# A minibinder against a GNAT family acetyltransferase

An arginine, its long hydrocarbon stem ending in a positive charge, projected from a helix of the target, a GNAT family N-acetyltransferase from Bacteroidota. A 78-residue minibinder was modelled against this site. Every structure and outcome here was computed, and no binding was measured.

Target sequence: MQIKELYAVSDEPRYQDFFLQGLLAHPACFRISPDEAMEPFPTAGTADSFTLAMEEETTGQLLGVVSFKRAEANRAKLRHRGLLFRMYVDQQAQGKGVGIQLIRALLARVRALGDVRQVNLTVIASNTPARQLYLKLGFIPFALERNAVAHETGYLDEESMALVFTESTPAEFSTIIP

Starting binder: MIEVELNGKLVEEIPTEEDEVTILVEKEENENIVTIKDKKGKVLAAAILLEEGAFLIYDGKFYLLSKEPKEITLEFVK

Modelled complex:
């Protein structure tokens, strides 16, 4: 399996189909309903707005997706924040490190921008697997919104989490090794 | 010119009009990043080394250089 960027022009139909599978399989884990999966591709394919996927190398089958966008790209006081969203890993790809690998690649790419202070996300508070994944990656909860998402005859709480980047150090060397 | 080497072999050349750059290295437990910026702080190129592979960033694009982690060098050449 390998990590690739997805683009609206070339990948929108297969992205929409893949994300719809997640919405149907896990309705209590998403704030988006299945009827909304056919909405436009979520990112512009830029440094500030991109989607990464894990693909099966031989078939091109999607195993997982994650998206990033700068929260308020046109607002000088607000653009230091980024959003991680549209995270889904196929059930058959569970336990293969797909989620961790995708988020690490996203965070490394965002860190390389140099002007993003932190990456935020929201997660349904009862979605224990996703919440544990984000905690493991260093995200820290900072807010809980009660009754944020309608589900069946009731409501689900939504938790906000953030990962704050550390500062980079100037160096004489331009080589990195494993 | 920014030269990109993978295990000491030139694999990419990125043209630039800059005559001076800043080099930043970030080493984390699970990732290493090297970034080359112009005087205004704009990213000209970056290389990322993860357990999952080696990646290059330039011109707003994200490129897979190797599926295996390898030594990456970004060199600014006048």
């Amino acid at each position: 399996m390998q990590i690739k960027e997805l683009y609206a022009v070339s990948d929108e139909p297969r992205y929409q189909d893949f994300f719809l599978q997640g919405l149907l399989a896990h309705p209590a884990c998403f704030r988006i309903s299945p009827d909304e999966a056919m909405e436009p591709f979520p990112t512009a394919g830029t440094a500030d707005s991109f989607t990464l996927a894990m693909e099966e190398e031989t078939t091109g089958q999607l195993l997982g997706v994650v998206s990033f966008k700068r929260a308020e790209a046109n607002r000088a006081k607000l653009r230091h924040r980024g959003l991680l969203f549209r995270m889904y890993v196929d059930q058959q790809a569970q336990g293969k490190g797909v989620g961790i690998q995708l988020i690490r690649a996203l965070l490394a790419r965002v860190r390389a921008l140099g002007d993003v202070r932190q990456v935020n996300l929201t997660v349904i508070a009862s979605n224990t697997p996703a919440r544990q994944l984000y905690l493991k990656l260093g995200f820290i909860p900072f807010a809980l919104e009660r009754n944020a998402v309608a589900h069946e005859t009731g409501y689900l709480d939504e938790e906000s989490m953030a990962l704050v980047f550390t500062e980079s150090t100037p160096a004489e060397f331009s080589t990195i090794i494993p | 010119m920014i030269e990109v080497e993978l295990n000491g072999k030139l694999v990419e050349e990125i043209p630039t009009e800059e005559d001076e750059v800043t080099i930043l290295v970030e080493k984390e437990e699970n990732e290493n990043i090297v970034t080359i910026k112009d005087k205004k702080g704009k990213v000209l190129a970056a290389a990322i080394l993860l357990e999952e592979g080696a990646f290059l960033i330039y011109d707003g694009k994200f490129y897979l250089l190797s599926k295996e982690p390898k030594e990456i060098t970004l060199e600014f050449v006048k």

That arginine, Arg111, initially formed salt bridges with binder Glu26 and Glu28. The binder's strands also covered neighbouring helix residues, reached the target's N-terminal strand and paired with its C-terminal tail. Each variant was compared with its parent, the best design at that point.

## Glu31 to Leu and Ile72 to Thr

This pair of mutations made the binder far less likely to bind, by the model. Glu31, in strand 4, had grazed target Arg111, while Ile72, in strand 8, had packed against target Ile176 and shared a backbone hydrogen bond with it. The variant could not be placed reliably, leaving the cause unresolved.

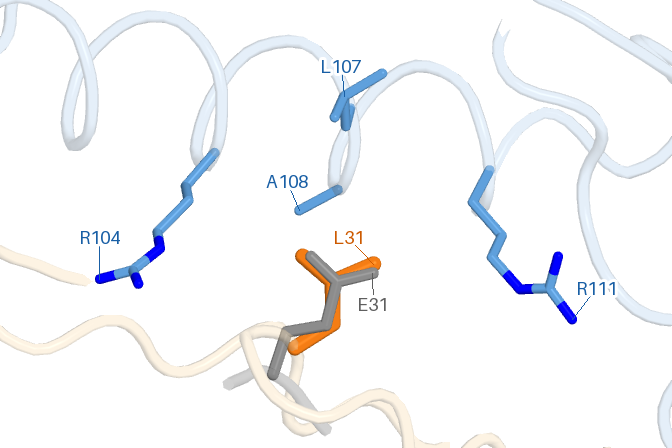
Glu31 to Leu near target Arg104, Leu107, Ala108 and Arg111, with the old side chain gray, the new one orange and target residues blue. These views use one predicted model apiece and draw its polar contacts as dashes; the text follows the consensus of the predictions, so the two can differ.

## Glu26 to Pro, Lys61 to Arg, Leu64 to Gln and Ile72 to Thr

Together these mutations were predicted to be tolerated, and the parent was kept. The binder shifted, and positions 26 and 72 lost their hold on target Arg111 and the tail. In strand 7, Arg61 reached target Glu5, Tyr7 and Gly45, while Gln64 engaged Gln2 and Ile3. Gains at one edge may have offset losses at the other.

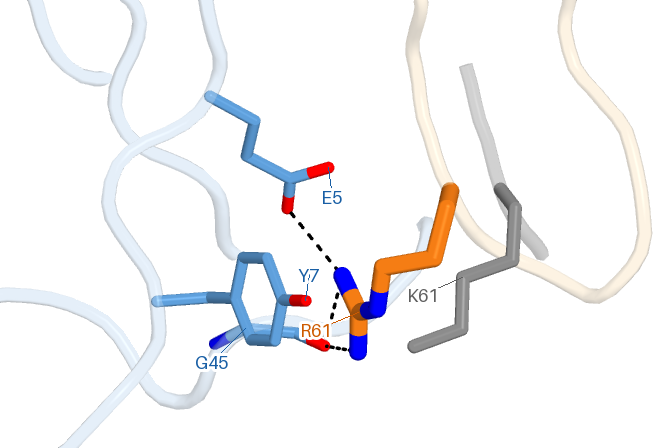
Lys61 to Arg with target Glu5, Tyr7 and Gly45.

## Val25 to Thr, Ala47 to Phe, Leu49 to Glu and Lys61 to Glu

The variant carrying all four ranked far lower. Val25, Ala47 and Leu49 had faced the target's tail, and Lys61 had brushed target Tyr7. No dependable complex emerged. Charge replacing hydrophobic Leu49, or an acid near target Glu5, could have contributed, but neither was isolated.

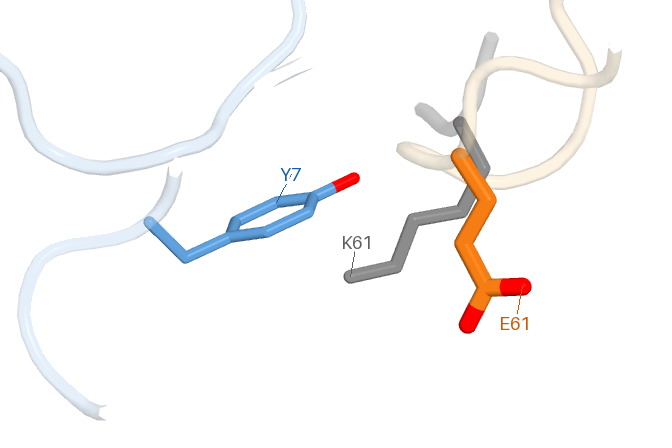
Lys61 to Glu beside target Tyr7, with the variant overlaid on the earlier pose.

## Gly60 to Glu and Lys61 to Arg

These adjacent mutations gave a better predicted binder, which became the parent. Both original residues had made only glancing contact. Glu60, in a loop, now packed against target Thr46 and Ala47, hydrogen-bonded to the Ala47 backbone, and used its own backbone to bond with Arg109. Arg61 formed a salt bridge with target Glu5, lay against Tyr7 and bonded to the Gly45 backbone. The longer side chains apparently filled an underused patch, though their shares of the gain were not separated.

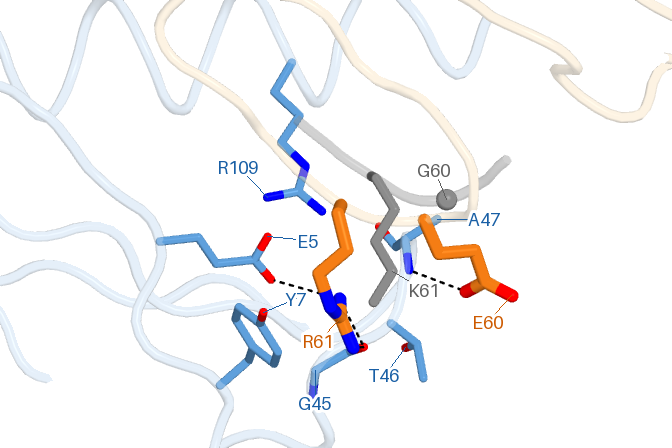
Gly60 to Glu and Lys61 to Arg among target Glu5, Tyr7, Gly45, Thr46, Ala47 and Arg109.

## Lys67 to Asn

Asparagine at this loop position left the ranking essentially unchanged and was not adopted. A hydrogen bond to target Glu57 replaced lysine's salt bridge, suggesting that a neutral polar partner sufficed. Binder Arg61 also lost its bridge to Glu5, without evident cost.

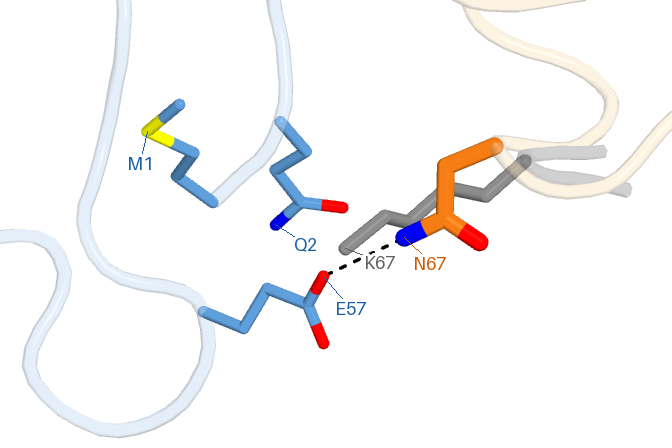
Lys67 to Asn near target Met1, Gln2 and Glu57.

## Leu24 to Lys, Glu28 to Pro, Ile48 to Leu and Phe62 to Trp

This combination was predicted to be severely damaging. Leu24 had contacted target Phe173, Glu28 had paired with Arg111, and Ile48 and Phe62 had packed on Arg109. Proline can disrupt a strand and tryptophan needs room, but with no trustworthy pose the cause stayed uncertain.

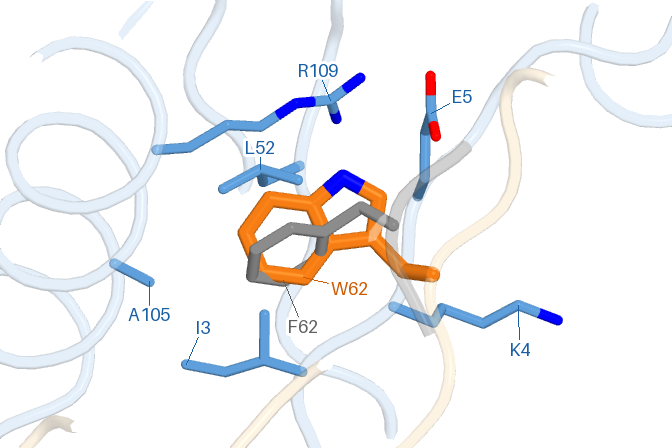
Phe62 to Trp overlaid on the earlier pose, with target Ile3, Lys4, Glu5, Leu52, Ala105 and Arg109.

## Val77 to Trp

Tryptophan in strand 8 was predicted to be neutral, so the parent stood. Valine had only skimmed target Pro178, and the larger ring found no lasting partner.

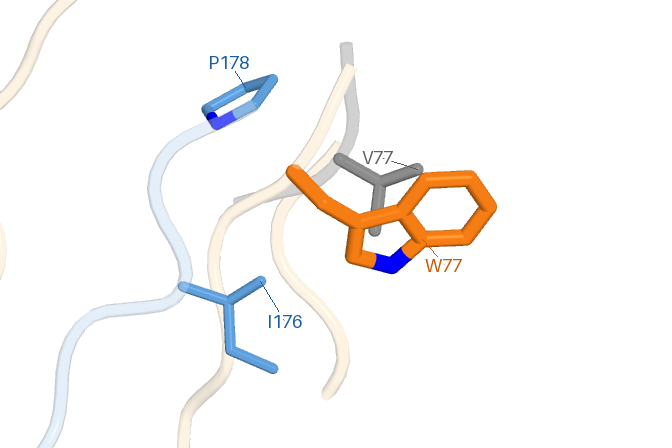
Val77 to Trp near target Ile176 and Pro178.

## Leu50 to Gly

With glycine in strand 5, the design was expected to be a weaker binder. Leucine had covered target Ala105 and Ala108, whose small methyl groups left room for a hydrophobic partner. Glycine made no persistent contact, so lost packing probably explained the decline, perhaps along with a looser strand.

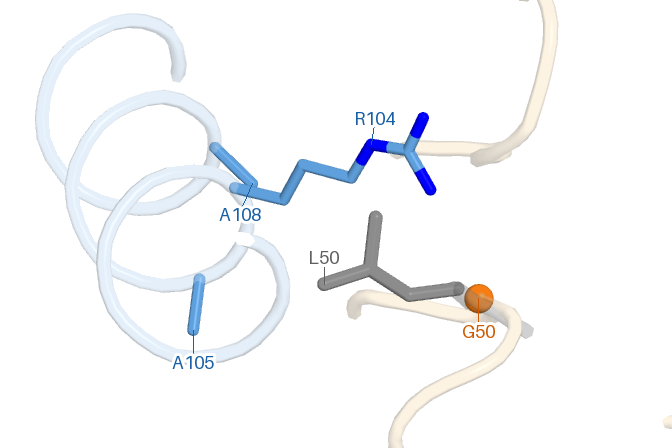
Leu50 to Gly opposite target Arg104, Ala105 and Ala108.

## Arg61 to Leu

Leucine here produced a much poorer predicted binder. It still packed on target Tyr7 but could supply neither the salt bridge to Glu5 nor the hydrogen bond to Gly45. Since the bridge alone had lapsed harmlessly in the Asn67 variant, arginine's value probably lay in its combined reach and polar bonding.

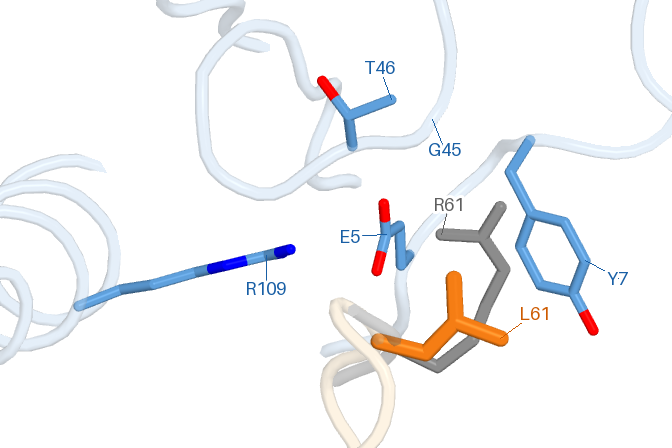
Arg61 to Leu with target Glu5, Tyr7, Gly45, Thr46 and Arg109.

## Glu26 to Ile

Isoleucine in strand 3 ranked far higher and was carried forward. In the parent, Glu26 had packed on target Arg111 without retaining its original salt bridge. Isoleucine kept that packing, and binder Thr35 gained a hydrogen bond to the target's Ala112 backbone. A nonpolar, strand-favoring residue plausibly suited the arginine's stem better than an unpaired acid.

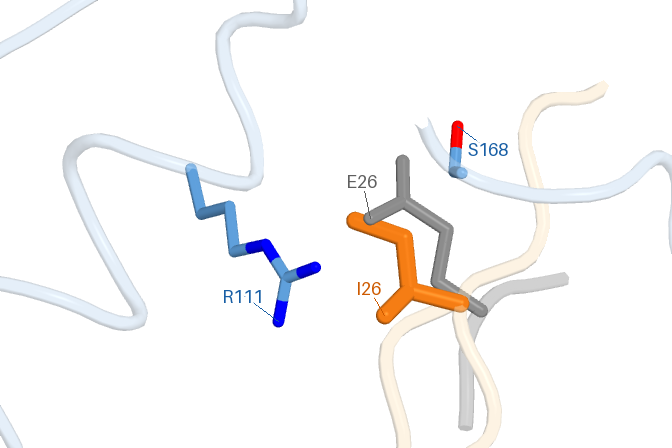
Glu26 to Ile beside target Arg111 and Ser168.

## Val25 to Thr

Threonine at the neighbouring position made the design much less likely to bind, by the model. Valine had packed on target Ala171. In the variant the binder moved, Thr25 paired its backbone with target Ser174, and residues 26, 28 and 31 all left Arg111. The two side chains are similar in shape, so the added polarity was the likely disturbance.

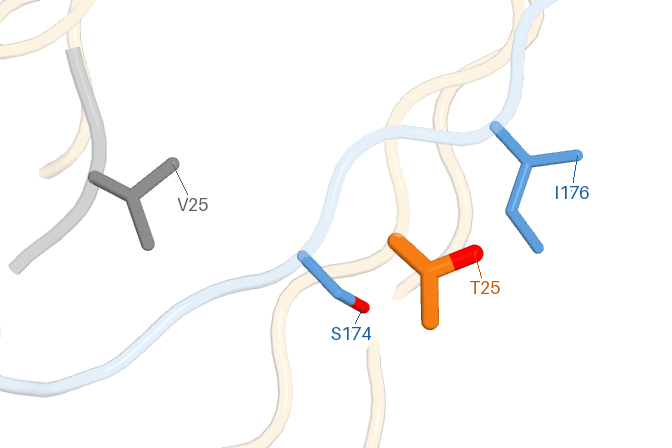
Val25 to Thr near target Ser174 and Ile176, with the old binder overlaid on the new pose.

## Val25 to Thr and Phe62 to Leu

This double mutant also ranked far below the parent. The binder again shifted, leaving Thr25 without a regular partner. Position 62, in strand 7, exchanged target Glu5, Leu52 and Arg109 for Leu107, Phe165 and Thr166. Thr25 alone had caused a large decline, so Leu62 could not be judged.

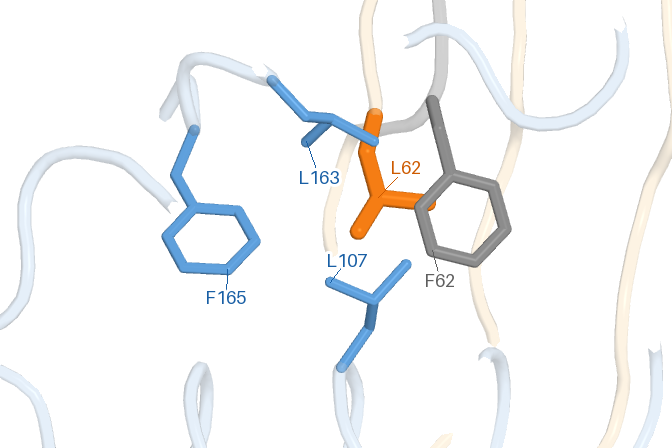
Phe62 to Leu near target Leu107, Leu163 and Phe165, with the old binder overlaid on the new pose.

## Lys78 to Arg

Exchanging the terminal lysine for arginine was predicted to make little difference, and the parent remained. Neither residue held a sustained target contact.

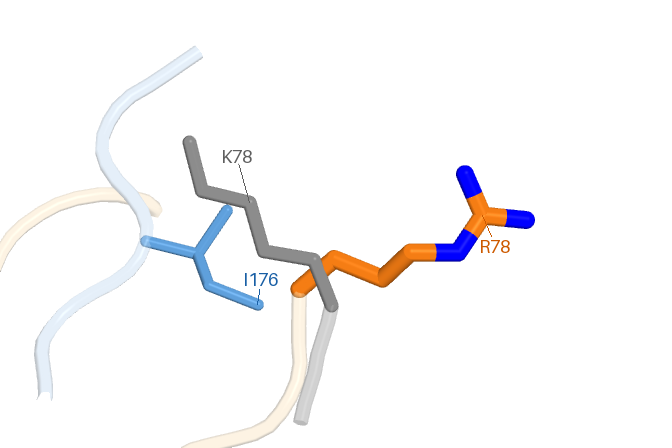
Lys78 to Arg with target Ile176.

## Glu31 to Leu, Glu51 to Pro, Phe62 to Leu and Leu64 to Gln

As a set, these mutations were predicted to be advantageous, and they defined the next parent. Leu31 packed on target Arg111 in place of a salt bridge, while Pro51, in a loop, gave up a bridge to Arg104. Leu62 lost target Leu52 but kept Glu5 and Arg109. Gln64 packed on target Gln2 and hydrogen-bonded to the Ile3 backbone, which leucine's side chain could not do. No single mutation could be credited, but Leu31 and Leu62, both seen in poorer variants, were acceptable in this setting.

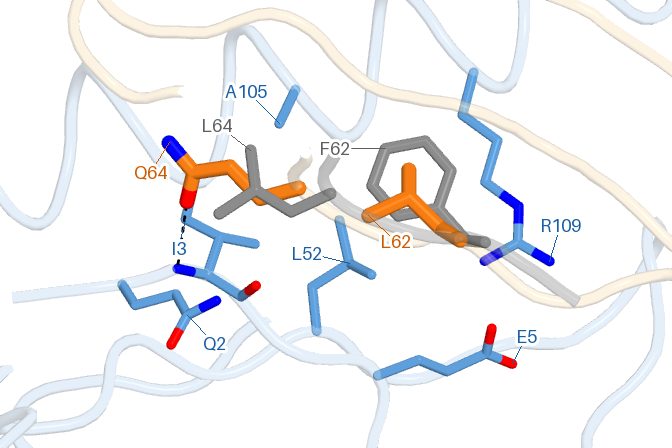
Phe62 to Leu and Leu64 to Gln with target Gln2, Ile3, Glu5, Leu52, Ala105 and Arg109.

## Ile26 to Met, Glu28 to Met, Ala46 to Pro and Gln64 to Ile

This variant was expected to be a far weaker binder. The mutations altered two partners of target Arg111, put proline in strand 5 near target Ala112, and removed the amide that bonded to Ile3. No convincing arrangement was found, so their effects could not be disentangled.

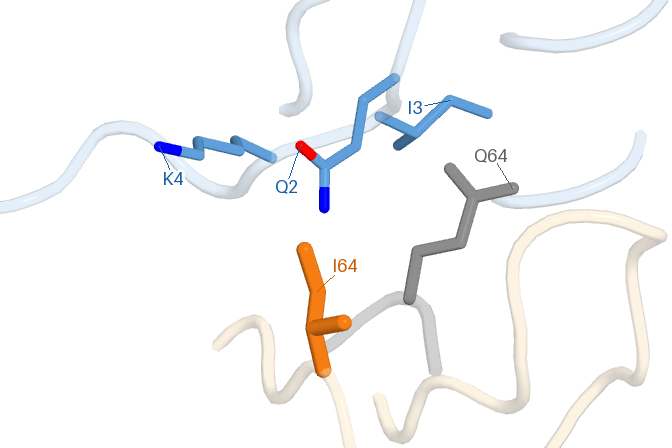
Gln64 to Ile overlaid on the earlier pose, with target Gln2, Ile3 and Lys4.

## Lys37 to Arg and Gln64 to Met

The pair ranked about level with the parent and was not retained. Arg37, in strand 4, lost lysine's hydrogen bond to the target's Leu113 backbone. Met64 packed on target Gln2 and Ile3, perhaps compensating for glutamine's missing hydrogen bond.

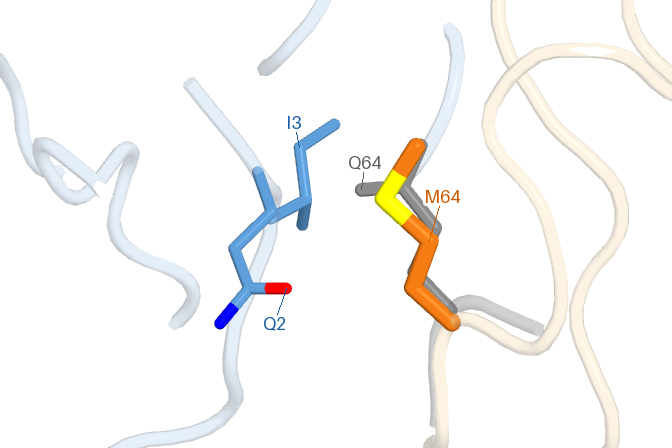
Gln64 to Met against target Gln2 and Ile3.

## Val25 to Asn

Asparagine in strand 3 was predicted to be highly damaging. Valine had no consistent target contact in this parent, yet the variant lacked a credible pose. Interface contacts did not explain this. As with threonine, a polar replacement may have unsettled the strand bearing Ile26 and Glu28.

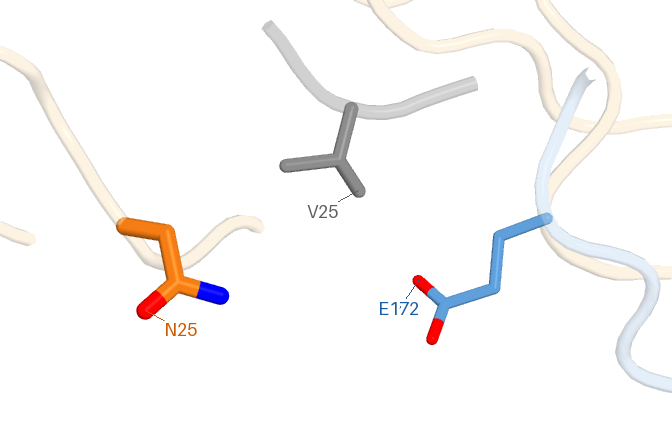
Val25 to Asn near target Glu172, with the variant overlaid on the earlier pose.

## What the predictions favored

The best design combined Ile26, Leu31, Pro51, Glu60, Arg61, Leu62 and Gln64. It ranked far above the start, with a confidently modelled interface.

Final binder: MIEVELNGKLVEEIPTEEDEVTILVIKEENLNIVTIKDKKGKVLAAAILLPEGAFLIYDERLYQLSKEPKEITLEFVK

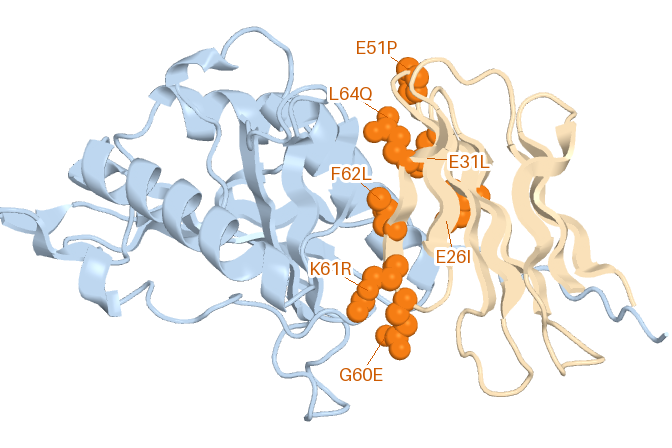
The final complex, with the target pale blue, the binder pale orange and side chains differing from the start as orange spheres.

At target Arg111, the predictions favored nonpolar packing from binder Ile26, accompanied in the best design by Leu31 and one acid, Glu28. Hydrophobic Ile33, Ile48, Leu50 and Ile57 covered the helix, and Glu52 paired with target Arg104. Across the N-terminal strand and nearby loop, the favored arrangement joined Glu60 with Arg61, which met target Glu5, Tyr7 and Gly45.

Position 64 accepted glutamine or methionine, position 67 accepted lysine or asparagine, and the mutations at 77 and 78 offered nothing. The predictions argued against stripping the side chain from Leu50, replacing Arg61 with leucine, or putting a polar residue in place of Val25.